A leucine on one helix of the target, a GNAT family acetyltransferase from Bacteroidales, offered a greasy patch between an exposed strand and a pair of acidic side chains. A nanobody was modelled across this surface and then mutated. The structures and outcomes that follow were computed, not measured, and remain unverified however plausible they seem.

Target sequence: MDIFIRNDFRMSVENHYCAAYVVTYQDEVVAVFALSFDSLDLDSDDKEELEAGISSTGTPDVDWNYKDTFYSKPRYPALDIAYLAVQEKWRGQGVGHLLVDTIAEQARSQTFAGCQFLTVEALATSEYSAVGFYQRCGFTANEVRKPYKDTLRMFRTLYANEEEYVDE

Starting nanobody: QVQLVESGGGLVQPGGSLRLSCAASGSISDFDLIGWYRQAPGEQRESVASMISTGLTLYADSVKGRFTISRDNAKNTVALQMNSLKPEDTAVYYCHASRRGRLFDRVYWGQGTQVTVSS

Predicted complex (target, then binder):
């Protein structure tokens, strides 16, 4: 199954808020998403959790020569998924997951600007929640969920190890 | 240790075809995302085609109808069939793979193969 992404130049230029994208299959719209620049605050607990994950995996993506610099920063550059919507008839086929992983890899590989995290305000109401979807995409909550707020701020690290696979 | 090695690049006339191949030293079925990127001089590296383990494929709109990604799990290769080549397809093409870890991704890149479409 072949799907295609294109930039929606008209919307992106007119709004200046985001870069908007349309995903198609045989000229039918499958999904839409938008990206914008963001800044992520990590408290000491979030930084400690990242370090604990590093220690437990034994394969960190944080360069340990960079570790002291990383912990000293007040804010981290990020790319926000301003929205991501898959048409109902296309849901449950892995489209959302493919798009998020593709966004992560493109953000990691681009050299236009520094980017260390993905962020999202995941819809989180009593009637509908995207939190589980983003958790399966590797996102973690950046705040305690509050009943009066319709979204939950979440983040996913773009740090990755470029290492050889040794477990054959 | 996983290594990705591209082959099949070269010089071709506009309208011609090339087939790129990427050989992996580890199992390609272990990757969550595998595919091809390209970078032209003075430009950012861009995704050309990618595939997840379920066989769902994603293409850049600029290659729609001209490029086809495929994989062969038995030969442990991923291929990019490039038809109807244009001068703007001239770039270094990179094989790319990633696997989601518990907290951090693991990312692998080939060294790249040059594709030149002469006008």

Residues are numbered sequentially along each chain, not by an antibody scheme. At the start, the binder's CDR2 paired with the target's first strand and covered that leucine, L98, while CDR3 reached target D101, E105 and the C-terminal region.

## Mutant 1

S50->N/T57->A changed CDR2. Binder S50 had grazed target L98 and T102, while T57 had hydrogen-bonded to target M1, D2 and I3. Predicted affinity rose sharply, making this the best design so far. N50 hydrogen-bonded to target T102 and binder L58 gained contact with target L99, although A57 only brushed target L98. A closer fit against the helix may have outweighed the lost strand bonds.

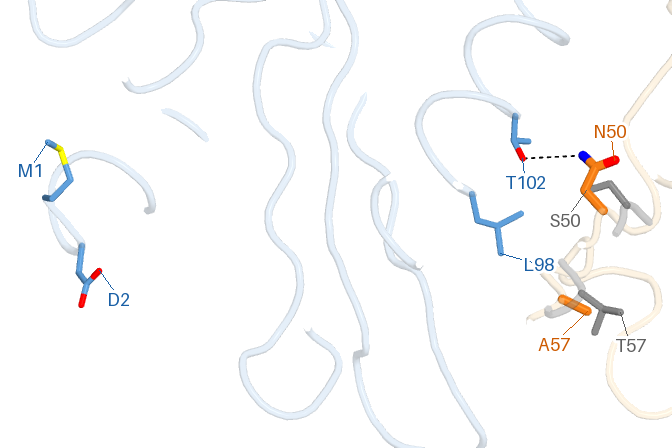
T57->A and S50->N are shown with target M1, D2, L98 and T102, with old side chains gray, new ones orange and target residues blue. Only one of the repeated predictions is pictured each time, with dashes for its possible hydrogen bonds; the text follows the consensus of the predictions, so the two can differ.

## Mutant 2

In L33->Y/V107->A, the CDR1 leucine had rested on target D101, and the CDR3 valine on target R108 and A160, its backbone bonding to N161 and E163. The mutant scored far below the best design so far and had no reliable pose. Tyrosine may have crowded the helix, or alanine given up useful packing.

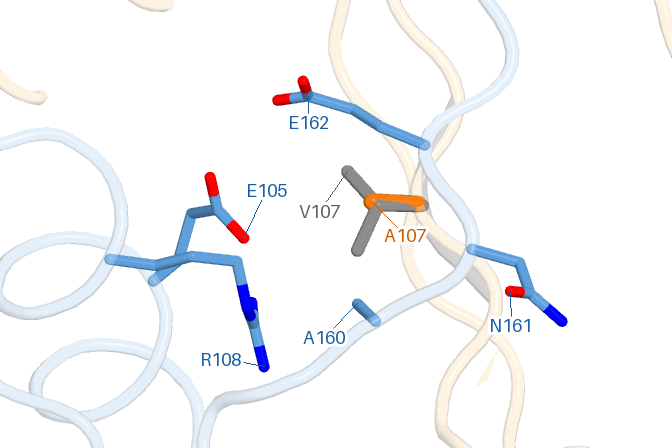
V107->A is shown with target R108, A160 and N161.

## Mutant 3

D32->E/L56->P replaced a CDR1 aspartate that skimmed target D101 and a CDR2 leucine lying on target V95 and L98. Predicted affinity fell steeply, and the binder adopted a different pose. E32 formed a salt bridge with target K146 and a hydrogen bond with Y148, while P56 made no lasting contact. Proline may have both removed hydrophobic cover and distorted CDR2.

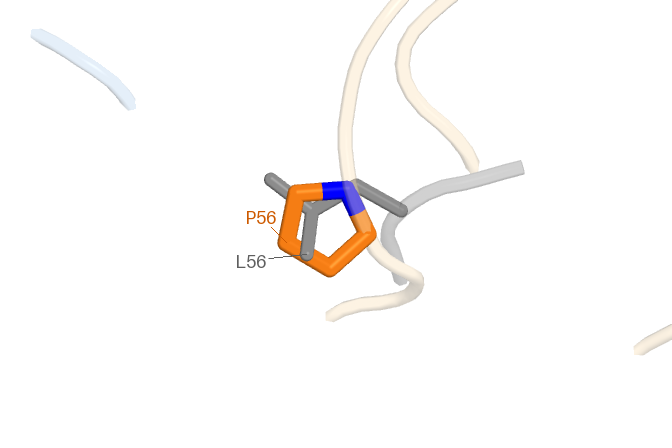
L56->P is shown, with no target residue near enough to be drawn.

## Mutant 4

R100->Y/L103->A/F104->D altered CDR3. R100 had formed a salt bridge with target D101, bonded to the R136 backbone and touched C137 and R156. L103 had met target E49, and F104 target G53, I54 and Y159. The result scored far below the best design so far, with no dependable placement. Losing a charge pair while putting aspartate on a nonpolar patch was probably costly.

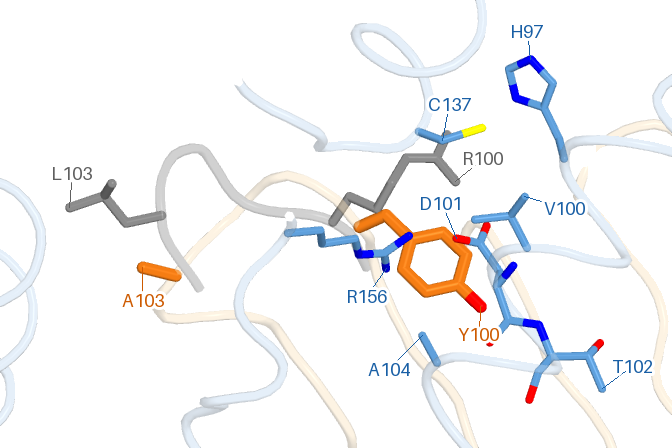
R100->Y and L103->A are shown with target D101, C137 and R156.

## Mutant 5

I34->V/N50->S/R99->V touched all three CDRs, but of the old residues only N50 had a steady contact, its hydrogen bond to target T102. Predicted affinity fell. Serine kept that bond, neither valine engaged the target, and binder R100 lost its packing on target R156. These small differences did not clearly explain the decline.

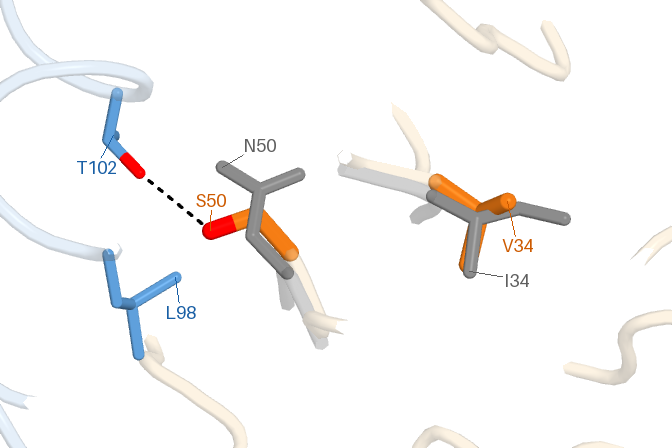
N50->S and I34->V are shown with target L98 and T102.

## Mutant 6

H96->R/R100->A exchanged a CDR3 histidine hydrogen-bonded to target E105 and the arginine paired with target D101. Predicted affinity dropped a long way, and the model could not place the binder with confidence. Although arginine suits an acidic surface in principle, at 96 it may have been too long to make up for the contacts removed at 100.

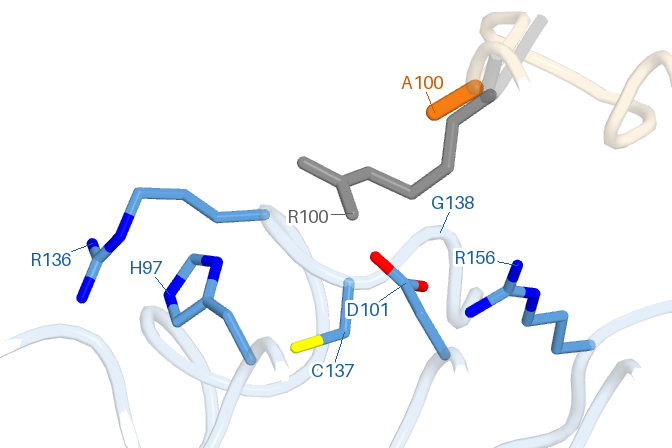
R100->A is shown with target D101, R136, C137 and R156.

## Mutant 7

N50->L/L56->G/R100->H replaced the binder's hydrogen-bond partner for target T102, its cover for target V95 and L98, and its salt bridge to target D101. This combination scored well below the best design so far and gave no trustworthy complex. Each change plausibly removed something: a polar group, hydrophobic bulk, or a long, charged reach.

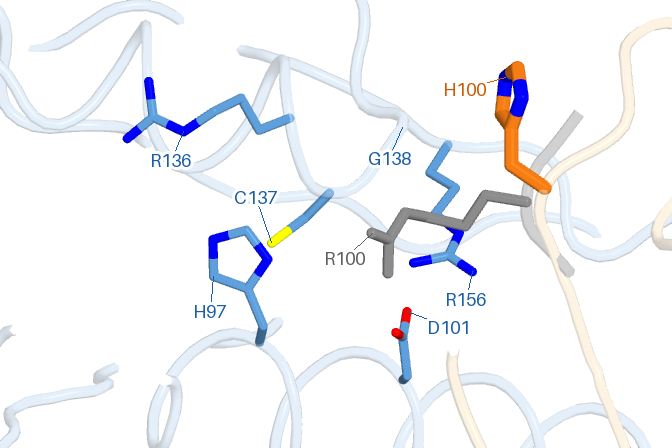
R100->H is shown with target D101, R136, C137 and R156.

## Mutant 8

Before I52->G/L58->R/H96->L, binder I52 had lain on target G94 and L98, L58 on target L98, L99 and T102, and H96 against target E105. A large fall in predicted affinity followed, with the pose left uncertain. Glycine would uncover the hydrophobic patch, arginine would push a charge into it, and leucine could not hydrogen-bond to the glutamate.

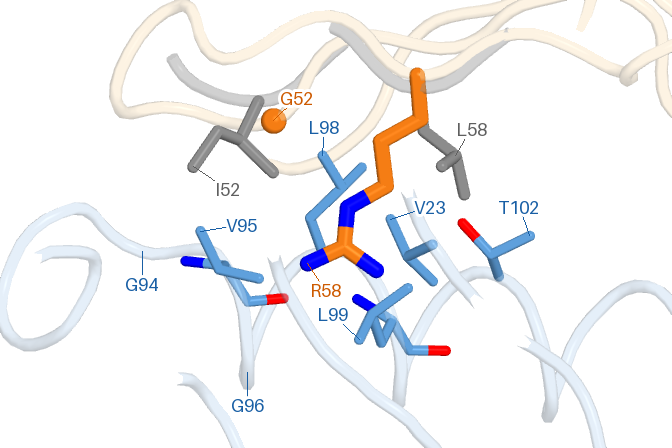
L58->R and I52->G are shown with target G94, L98, L99 and T102.

## Mutant 9

L33->V/Y59->L/H96->Y changed one residue in each CDR. L33 had touched target D101, Y59 no longer had a steady contact, and H96 had bonded to target E105. Predicted affinity rose, and this became the best design so far.

V33 touched target L98 as well as D101. L59 packed on target D2 and F4 and made backbone hydrogen bonds with I3 and I5, while binder G55 paired with target M1. Y96 lay against target E105 and hydrogen-bonded to D101, as did binder S98. The binder gave up the N50 bond to target T102, the R100 salt bridge and V107's packing on target R108. Restored strand pairing and new bonds to D101 probably outweighed these losses, though no single mutation could be credited.

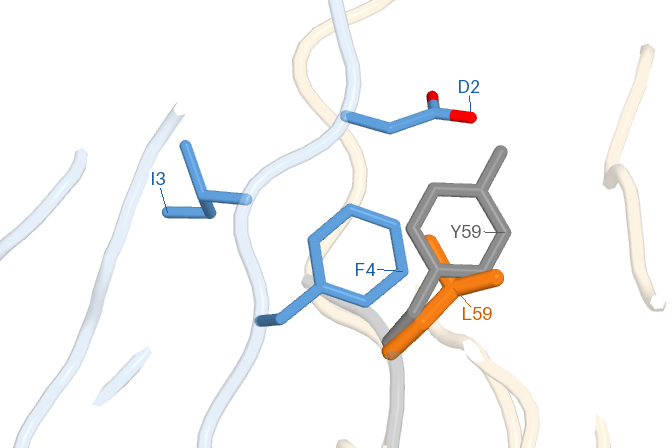
Y59->L is shown with target D2, I3 and F4.

## Mutant 10

V33->T/S98->K altered the binder valine on target L98 and D101 and the serine bonded to D101. The pair scored far below the best design so far, and no convincing pose emerged. Lysine offered a complementary charge but may not have fitted in serine's space, while threonine brought a hydroxyl to a partly nonpolar contact.

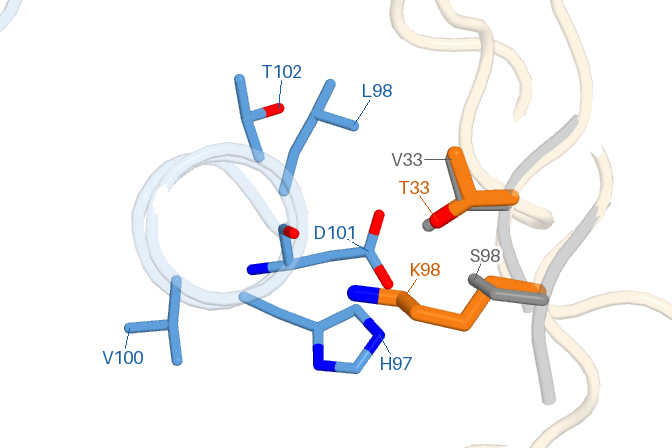
V33->T and S98->K are shown with target L98 and D101.

## Mutant 11

I52->L/L59->Y/R99->K involved binder I52, on target G94 and L98, L59, paired with the target strand, and R99, which had no stable partner. Predicted affinity fell heavily, and the placement became unreliable. The returning tyrosine may have loosened the strand pairing, but earlier designs had tolerated it, so the altered shape at 52 was also a suspect.

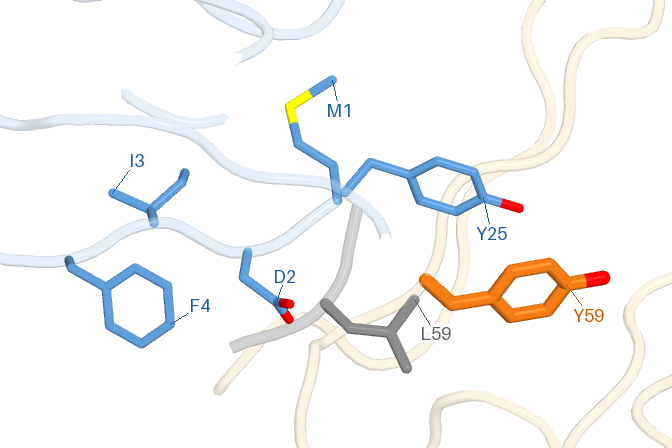
L59->Y is shown with target D2, I3 and F4.

## Mutant 12

In L56->F/Y96->L, binder L56 had nestled against target I3, V95 and L98, and Y96 had bonded to target D101. The mutant scored far below the best design so far, without a credible pose. Phenylalanine may have been too bulky, and leucine at 96 again offered the target's acids no hydrogen bond.

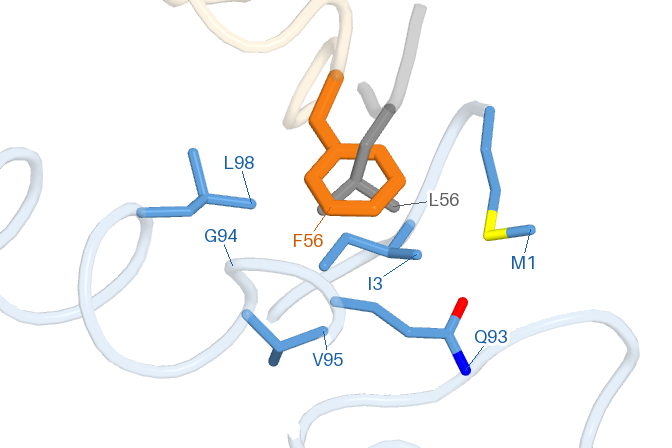
L56->F is shown with target I3, V95 and L98.

## Mutant 13

V33->A/L59->I/V107->L reshaped the binder's contacts with target L98 and D101, with the first strand, and with A160 and N161, respectively. Predicted affinity was much lower, and the binding position was unresolved. All three residues stayed nonpolar, suggesting that size and branching mattered at one or more of these positions.

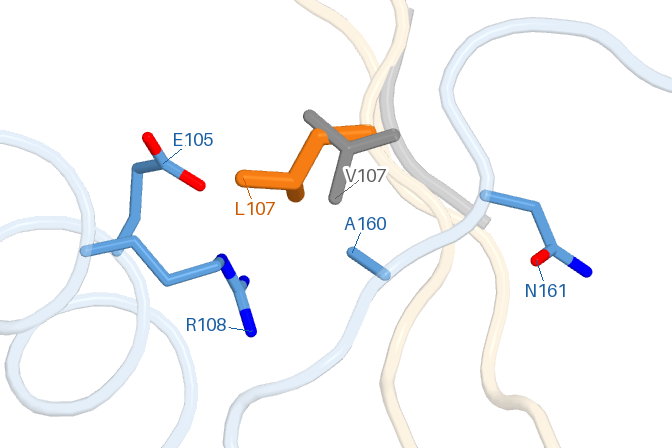
V107->L is shown with target R108, A160 and N161.

## Mutant 14

V33->I/G55->I enlarged the binder valine on target L98 and D101 and the CDR2 glycine whose backbone bonded to target M1. Predicted affinity fell markedly, and the model settled on no pose. Glycine permits backbone angles that isoleucine resists, so CDR2 may have been strained, although crowding at 33 was also possible.

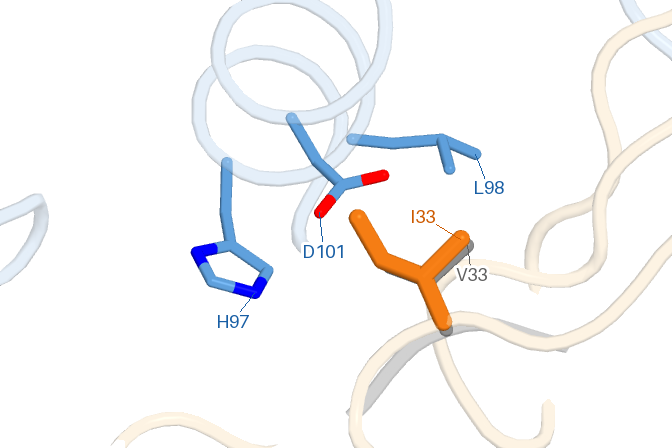
V33->I is shown with target H97, L98 and D101.

## Mutant 15

L59->V/D105->S shortened the binder leucine on target D2 and F4 and replaced the CDR3 aspartate that formed salt bridges with target R108 and R156. This scored far below the best design so far, with no secure placement. Serine could not balance the arginines' charge, a likely cost alongside reduced packing at 59.

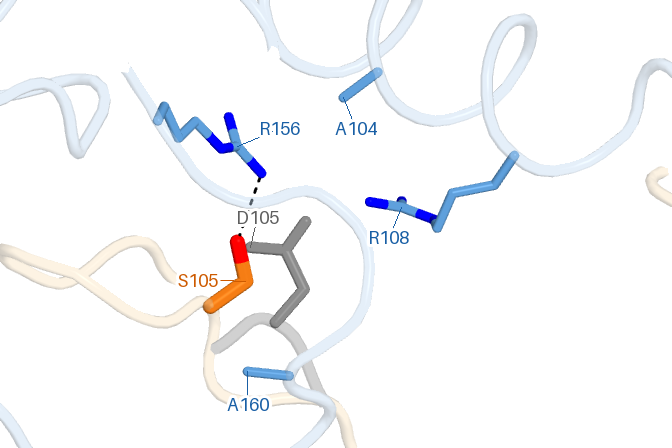
D105->S is shown with target R108 and R156.

## Mutant 16

L59->Y/Y96->H/V107->A restored two starting residues and trimmed a third. L59 had paired with the target strand, Y96 had bonded to target D101, and V107 had packed on target A160. Predicted affinity fell substantially, leaving the pose in doubt. V107->A had also appeared in mutant 2, hinting that valine's packing mattered, but it was never tested alone.

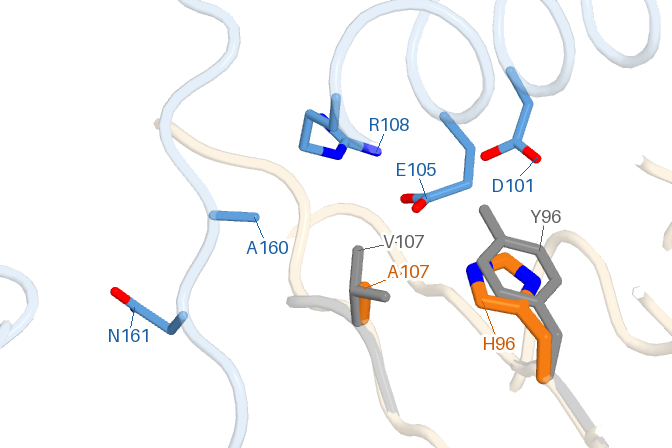
V107->A and Y96->H are shown with target D101, E105, R108 and A160.

## What the target favored

Mutant 9 was the best design overall, carrying L33->V/S50->N/T57->A/Y59->L/H96->Y. It scored far above the start and had a confidently predicted interface.

Final nanobody: QVQLVESGGGLVQPGGSLRLSCAASGSISDFDVIGWYRQAPGEQRESVANMISTGLALLADSVKGRFTISRDNAKNTVALQMNSLKPEDTAVYYCYASRRGRLFDRVYWGQGTQVTVSS

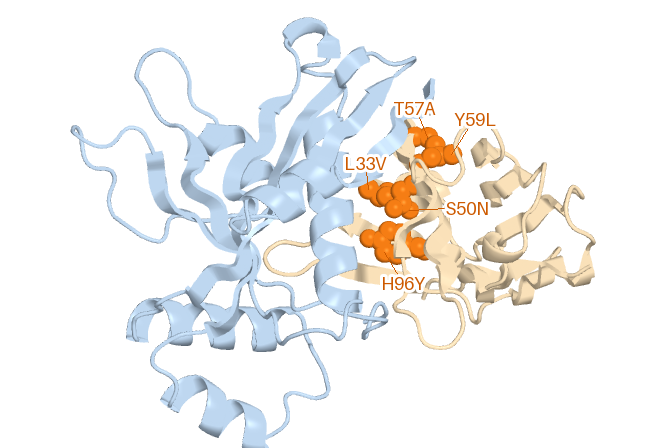
The final complex is shown with the target pale blue, the binder pale orange and the side chains that differ from the start as orange spheres.

The predictions favored a CDR2 that paired with the target's first strand through the backbones of G55, A57 and L59, while aliphatic side chains at binder 33, 52, 56 and 58 covered target L98 and its neighbors. The target's acids suited hydrogen-bond donors, with binder Y96 and S98 meeting D101 and Y96 also lying on E105. Further along CDR3, the preferred design kept R100 reaching the backbone of target R136, nonpolar L103 and F104 around target G53, acidic D105 against target R108 and R156, and V107 on target A160.

The predictions argued against charge or lost bulk on the hydrophobic patches, a bulky residue at binder 55, proline at 56, leucine at 96, and replacing R100 or D105. Even conservative swaps often fared badly. Because every mutant combined mutations, these preferences remained inferences about individual positions.